User: What is the target?

Model: It is a DUF6385 domain-containing protein from Brockia lithotrophica, possibly just one domain of it.

User: Here is the target sequence: MRKTWRRPKCWPACRRPRIWPTIVWNVLPPFCLGPAFHEEFFPNVSVTYERLELLAQRTALDTMYSYAVVNRGEAPVVAQVEISPDGVHYAPDESISVQPHTTGVLVPKRYLRYTRLVLRTLQPAQMSLVDVYFQAQTRMQTDR

And here is the starting binder, a nanobody: EVQLVESGGGLVQAGGSLRLSCVASGIDIKNLVMAWYRQPPGNERDWVATIGVDGTGYADSVKGRFTVSRDNAKNTLYLQMNSLEPEDTATYYCWDDFFDIWGQGTLVTVSS

The two are predicted to dock like this:
């Protein structure tokens, strides 16, 4: 059915105006109202003194996003946000230390098209185990 | 260009103290992971201390005697070395995780 393929990823917040003529709306995409949520989960990440770069997120359309780091291990973990305009050239942003058996939340101070989290311990002999959540809210263009 | 320049090394008697400085240029060190390493004569480079934004780590051989710190206004990393022992004799290097850049080193000699 044409109705299903004309609904973009702004599900389920998208609605068609019911009071407008069908002819007008048969050629227009559904209007989306409001933000959309997206996330990525990195479970069971082994963190050592060696720099570990998690897979970058495309953050160009995100109005808000955070990393949460759940430290399930016995060593403090440093979490460093890095941002990039092109996915190749990165600059450092905010960082936190997450103590053993705690959860740290990191909100970047600035953002660009790409964002990644970098993890490490503070001492060469230390390791830890973390779960990392990236969670973001976008603003879908609904009227413009 | 990003550069790290160490200073403050010298000759000191055992039991004495020194403070090393690492001045960074070309980058703001405020949120970076940085470290001090040392290379004793004829040996490999050994880890001494690491500083992140909120935490520090020390090698067992220096814990309680050395303190790493950072002055963001001066863009400078410090290593305060107290109760120095002859085993602390080495060239001390400043390191930055983000660029993987090393300074030129500053020599510390601890005499008996």
């Amino acid at each position: 059915m044409r109705k299903t393929w004309r609904r973009p990823k702004c599900w389920p917040a998208c609605r068609r105006p019911r009071i407008w003529p069908t002819i007008v709306w048969n050629v227009l995409p559904p209007f989306c109202l409001g933000p959309a949520f997206h996330e990525e989960f990195f479970p069971n990440v082994s963190v050592t003194y060696e720099r570990l770069e998690l897979l970058a997120q495309r953050t160009a359309l995100d109005t808000m996003y955070s990393y949460a780091v759940v430290n399930r291990g016995e060593a403090p973990v440093v979490a460093q946000v890095e941002i990039s305009p092109d996915g190749v050239h990165y600059a450092p942003d905010e960082s936190i230390s997450v103590q053993p058996h705690t959860t740290g939340v990191l909100v970047p101070k600035r953002y660009l098209r790409y964002t990644r989290l970098v993890l490490r311990t503070l001492q060469p002999a230390q390791m830890s185990l973390v779960d990392v959540y990236f969670q973001a809210q976008t603003r879908m263009q609904t009227d413009r | 260009e990003v550069q790290l320049v160490e200073s403050g090394g010298g000759l000191v008697q055992a039991g004495g103290s020194l403070r090393l400085s690492c001045v960074a240029s070309g980058i703001d060190i405020k949120n970076l992971v940085m470290a001090w390493y040392r290379q004793p004569p004829g040996n490999e480079r050994d880890w001494v201390a690491t500083i992140g934004v909120d935490g520090t780590g020390y090698a067992d051989s220096v814990k309680g005697r050395f303190t790493v710190s950072r002055d963001n206004a001066k863009n400078t990393l410090y290593l305060q070395m107290n109760s120095l022992e002859p085993e602390d004799t080495a060239t001390y290097y400043c390191w930055d995780d983000f660029f993987d850049i090393w300074g030129q080193g500053t020599l510390v000699t601890v005499s008996s």

Where does it sit?

Model: It covers target strands that include Val78, Glu82, Ala91 through Ser97 and Arg120, along with loop residues such as Tyr49, Arg51, Tyr90 and Leu122 through Pro124. Numbering runs sequentially along each chain, without an antibody scheme. All structures and binding changes here are computed predictions, not observations.

User: What would you expect if Thr50→Lys and Asp97→Tyr were applied to the binder together?

Model: Expect much weaker binding, with no reliable pose. In CDR2, Thr50 originally hydrogen-bonds to the target's Tyr49 and Leu122 backbone, while Asp97 in CDR3 forms salt bridges with the target's Arg51 and Arg120. Removing an acid and adding a base probably suits this positive patch poorly, though the edits' effects cannot be separated.

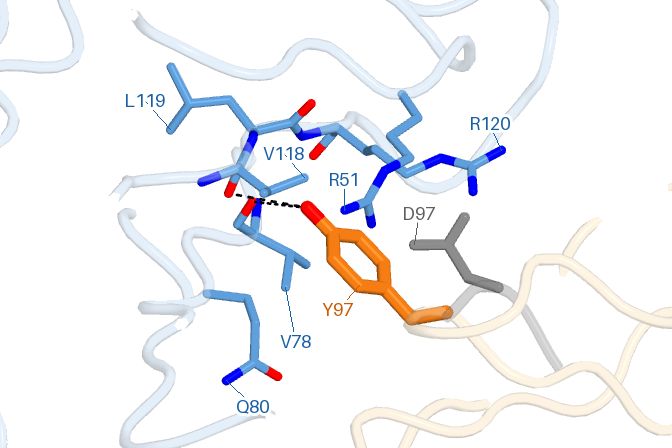
Asp97→Tyr is shown near Arg51 and Arg120, with the old side chain gray, the new one orange and target residues blue. Dashes in these pictures mark polar contacts in a single prediction; a bond that most other predictions lack is treated as absent in the text.

User: Does Leu32→Tyr weaken or strengthen the association?

Model: It weakens it sharply in the prediction. Leu32 in CDR1 rests against the target's Pro92, a nonpolar pairing. The mutant cannot be placed with confidence, which suggests that a larger ring with a hydroxyl is a poor substitute.

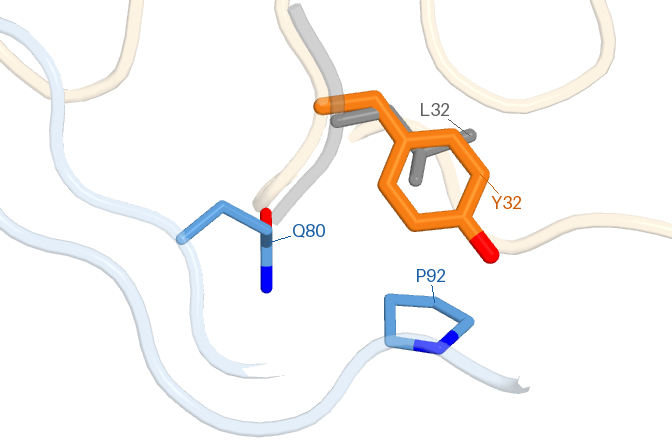
Leu32→Tyr is shown beside the target's Gln80 and Pro92.

User: In the model, do Gly55→Ser and Phe98→Tyr tighten or loosen the complex?

Model: They loosen it greatly, leaving no dependable pose. Gly55 in CDR2 only grazes the target's Ser97 and Leu122, whereas Phe98 in CDR3 nestles against Glu82, Tyr90, Ala91 and Pro92. An added hydroxyl might crowd that spot, but the serine could also be responsible.

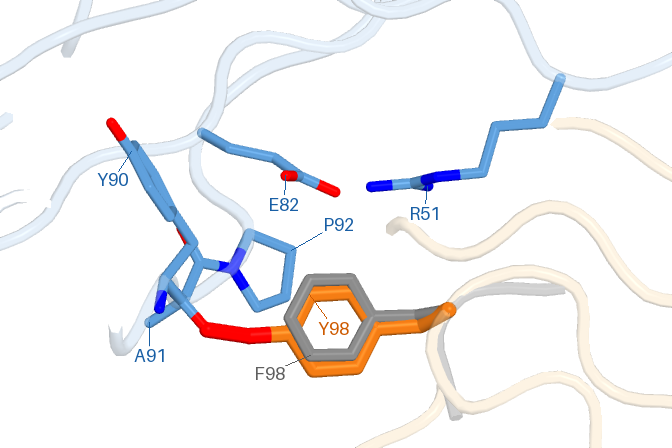
Phe98→Tyr is shown among the target's Glu82, Tyr90, Ala91 and Pro92.

User: If the running best, still the starting design, acquires Leu32→Ser, which direction would binding move?

Model: Steeply downward, most likely, and the model settles on no clear pose. Serine is probably too short and polar to cover the target's Pro92. Since tyrosine also fares badly, the position seems to want a medium-sized nonpolar side chain.

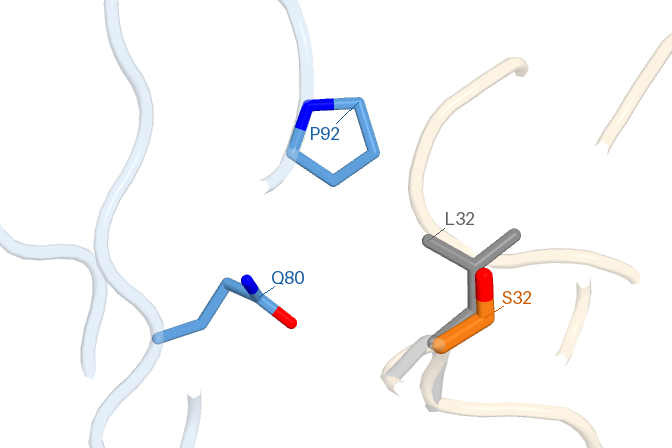
Leu32→Ser is overlaid on the running best's pose, near the target's Gln80 and Pro92.

User: Is the Asn31→Tyr mutant a poorer binder than the running best?

Model: Yes, it is predicted to be far poorer, with an uncertain placement. Asn31 in CDR1 hydrogen-bonds to the backbone of the target's Asp93, and its own backbone bonds to Ser95. A bulky ring presumably cannot reproduce the small amide's fit against this strand.

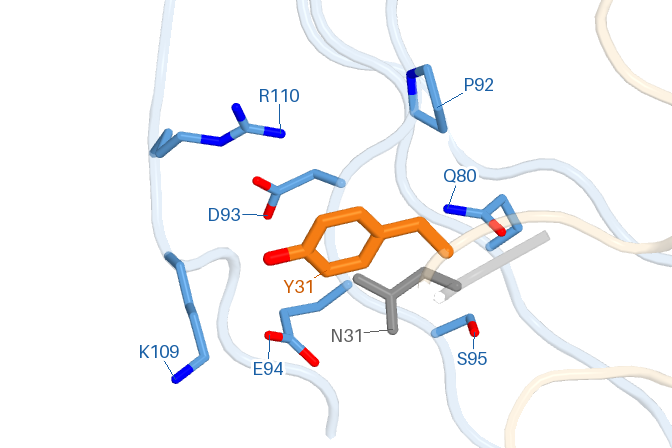
Asn31→Tyr is shown near the target's Asp93, Glu94 and Ser95.

User: What would you expect from Gly57→Ala?

Model: Expect stronger binding, probably. Gly57 in CDR2 hardly reaches the target's Leu122 and Gln123, and alanine's methyl group now sits against both. Elsewhere, the binder's Val33 gains contact with Val78, while Thr50 loses its hydrogen bond to Tyr49. Filling a small gap seems to outweigh that loss, and this mutant becomes the running best.

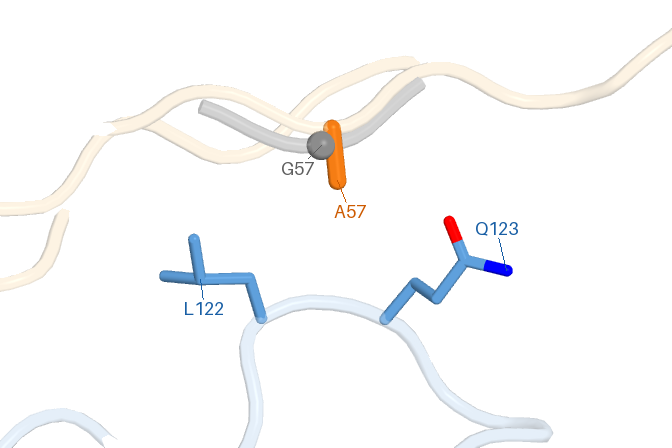
Gly57→Ala is shown beside the target's Leu122 and Gln123.

User: Does Phe98→Leu weaken or strengthen the association?

Model: It weakens it severely in the model, and no trustworthy pose emerges. Leucine is still hydrophobic but lacks the broad, flat face that phenylalanine presents to the target's Tyr90, Ala91 and Pro92. Shape appears to matter here as well as nonpolar character.

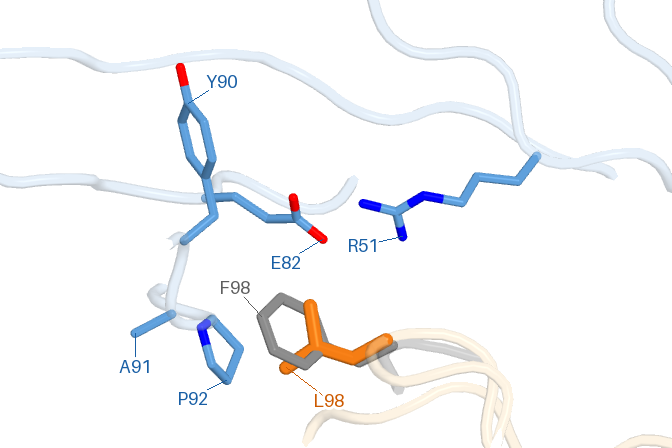
Phe98→Leu is shown among the target's Glu82, Tyr90, Ala91 and Pro92.

User: In the model, do Thr56→Trp and Phe98→Tyr tighten or loosen the complex?

Model: They loosen it drastically, leaving the binder's position unresolved. Thr56 in CDR2 only brushes the target's Leu122, and tryptophan adds considerable bulk there. Both mutants carrying Tyr98 fare badly, which casts suspicion on altering the ring beside the target's Pro92, but neither isolates that edit.

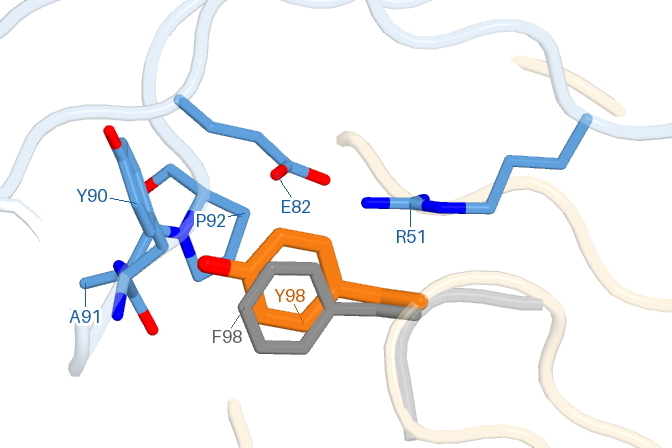
Phe98→Tyr is overlaid on the running best's pose, near the target's Glu82, Tyr90 and Pro92.

User: If the running best acquires Phe98→Arg, which direction would binding move?

Model: Far downward, most likely, again without a credible pose. Arginine might seem a partner for the target's Glu82, but it gives up the aromatic ring and brings positive charge near Arg51. Together with the leucine result, this suggests that the spot prefers phenylalanine's shape and neutrality.

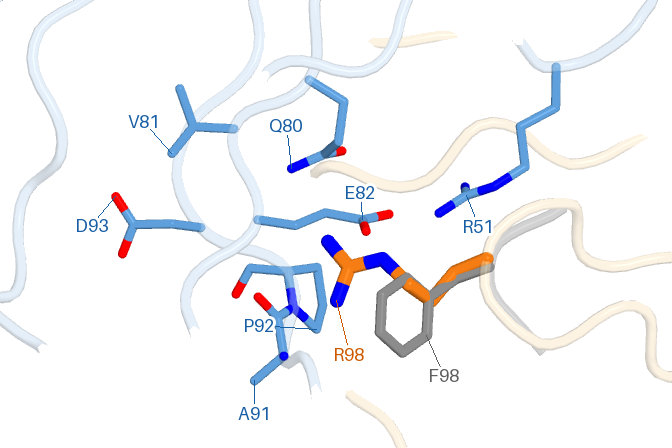
Phe98→Arg is overlaid on the running best's pose, near the target's Arg51, Glu82 and Pro92.

User: Is the Val53→Ile mutant a poorer binder than the running best?

Model: Yes, the prediction makes it poorer. Val53 in CDR2 lies against the target's Ser95 and Ile96, while isoleucine keeps only Ser95. The extra carbon may stop the side chain from seating as closely along the strand. Valine stays.

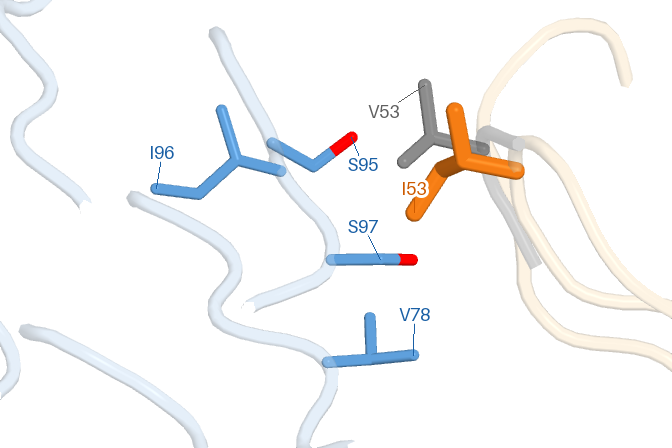
Val53→Ile is shown beside the target's Ser95, Ile96 and Ser97.

User: What would you expect from Gly52→Ala?

Model: Expect much stronger binding. Gly52 in CDR2 merely skims the target's Leu122, whereas alanine meets Val78. The binder's nearby Asp54 also settles against Ile96 and Ser97 and gains a hydrogen bond to the Ser97 backbone. The methyl group plausibly fills a nonpolar gap and steadies the loop. It joins Ala57 in the running best.

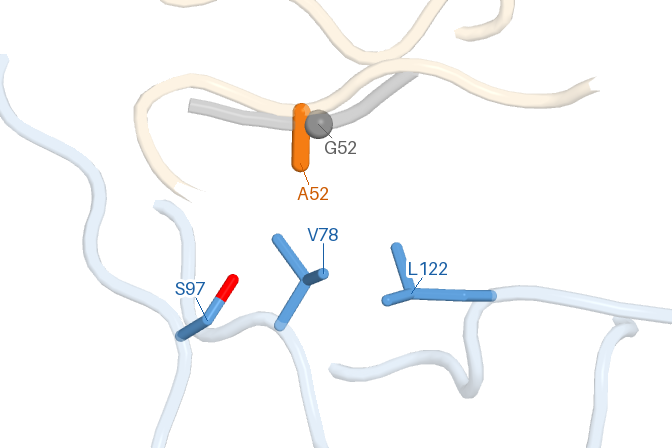
Gly52→Ala is shown near the target's Val78, Ser97 and Leu122.

User: Does Asp54→Tyr weaken or strengthen the association?

Model: It weakens it considerably, by prediction. Asp54 hydrogen-bonds to both the side chain and backbone of the target's Ser97, but tyrosine makes only glancing contact with that strand. The binder's Val33 also loses Val78, and Val53 loses Ser95. A short hydrogen-bond acceptor seems to fit where a large ring unsettles its neighbors.

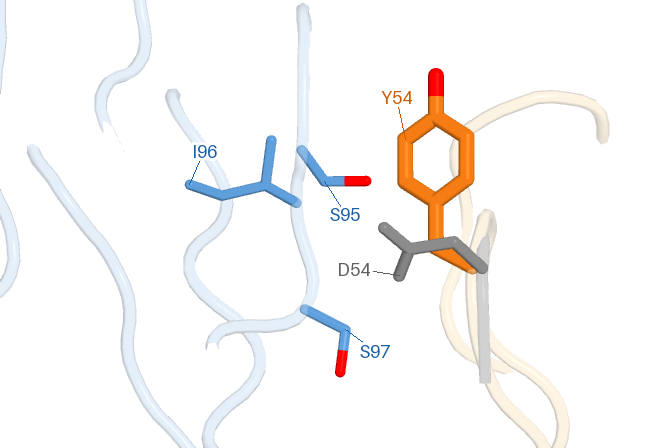
Asp54→Tyr is shown beside the target's Ser95, Ile96 and Ser97.

User: In the model, do Gly55→Ile and Phe99→Thr tighten or loosen the complex?

Model: They tighten it. Ile55 leans on the target's Ser97 and Leu122, which glycine scarcely reached. The binder's Tyr37 and Asp97 make closer contact with Tyr49 and Arg51, respectively, although Asp54 keeps only its bond to the Ser97 side chain. Position 99 in CDR3 has no lasting target contact either way. Isoleucine offers the more visible explanation, but neither edit is tested alone, and both carry forward.

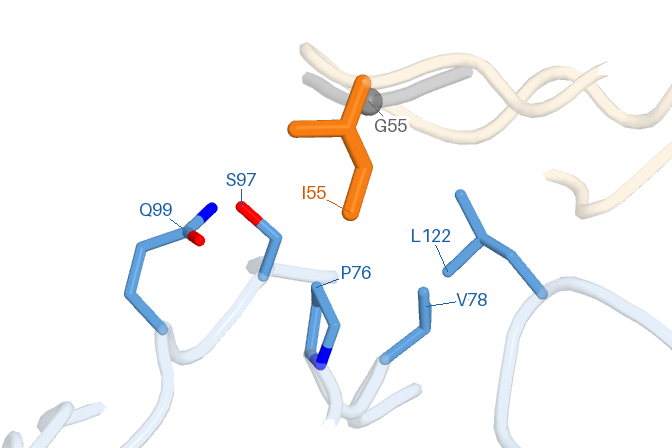
Gly55→Ile is shown near the target's Val78, Ser97 and Leu122.

User: If the running best acquires Ile55→Trp and Asp97→Trp, which direction would binding move?

Model: Sharply downward, most likely. The pose shifts, with Trp55 reaching the target's Val78 and Ser95 through Ser97, and hydrogen-bonding to Ser95. Trp97 lies against Gln80, Val118 and Arg120 but cannot keep the salt bridges. The binder's Asn31 loses its hydrogen bonds, and Asp54 approaches the like-charged Glu94 of the target. The new contacts apparently cannot repay these costs, whichever edit contributes more.

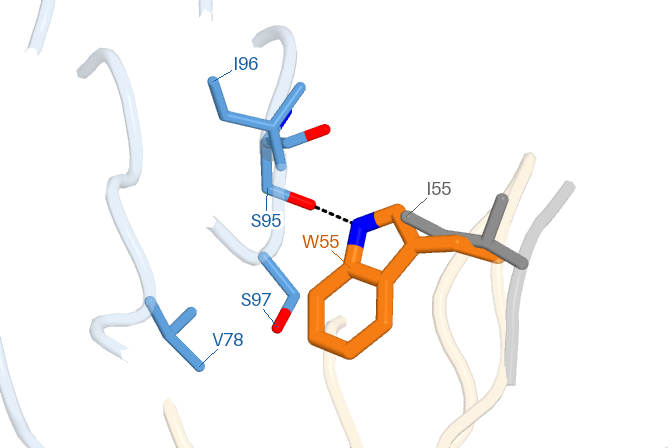
Ile55→Trp is shown near the target's Val78, Ser95 and Ser97, with the old binder overlaid on the new pose.

User: Is the mutant with Val33→Ile and Thr50→Arg a poorer binder than the running best?

Model: Yes, far poorer in the model. Ile33 in CDR1 keeps valine's contacts with the target's Val78 and Arg120. Arg50 hydrogen-bonds to Tyr49, but loses threonine's bond to the Leu122 backbone and puts positive charge near Arg120. In the framework, Tyr37 loses Tyr49 and Trp47 loses Gln123, although Asn31 gains contacts. Repulsion would fit the earlier Lys50 result, but both mutants include a second edit.

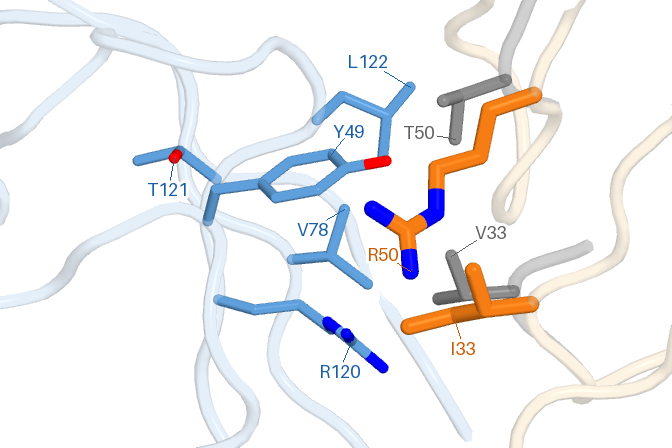
Thr50→Arg and Val33→Ile are shown near the target's Tyr49, Val78, Arg120 and Leu122.

User: Which design is best overall?

Model: The one carrying Gly52→Ala, Gly55→Ile, Gly57→Ala and Phe99→Thr. It has a confidently modelled interface and is predicted to bind far better than the start.

Its sequence is: EVQLVESGGGLVQAGGSLRLSCVASGIDIKNLVMAWYRQPPGNERDWVATIAVDITAYADSVKGRFTVSRDNAKNTLYLQMNSLEPEDTATYYCWDDFTDIWGQGTLVTVSS

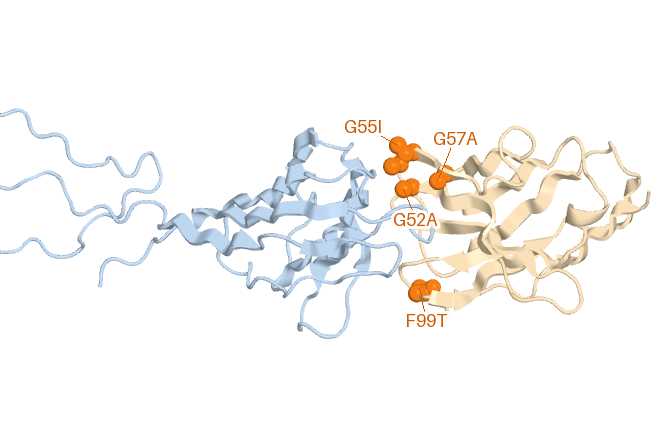
The whole final complex is shown with the target pale blue, the binder pale orange and side chains that differ from the start as orange spheres.

User: What does this target want from a binder?

Model: The predictions favor modest nonpolar side chains in CDR2: Ala52 against the target's Val78, Ala57 against Leu122 and probably Ile55 beside Ser97 and Leu122. Along the target strand from Asp93 to Ser97, they favor compact residues, with Asn31 and Asp54 supplying hydrogen bonds and Val53 a close fit.

Around the target's Pro92, they favor Leu32 and the flat ring of Phe98. The target's Arg51 and Arg120 appear to want an acid at binder position 97, with Val33 and Trp95 also lying against Arg120. Thr50 and the framework's Tyr37 and Trp47 complete the interface around the target's Tyr49 and Leu122 through Pro124.

They argue against bulky aromatics at binder positions 31, 32 and 54, serine at 32 and replacement of Phe98. Less certainly, because those edits come in pairs, they also disfavor positive charge at 50, tryptophan at 55 or 56, and loss of Asp97.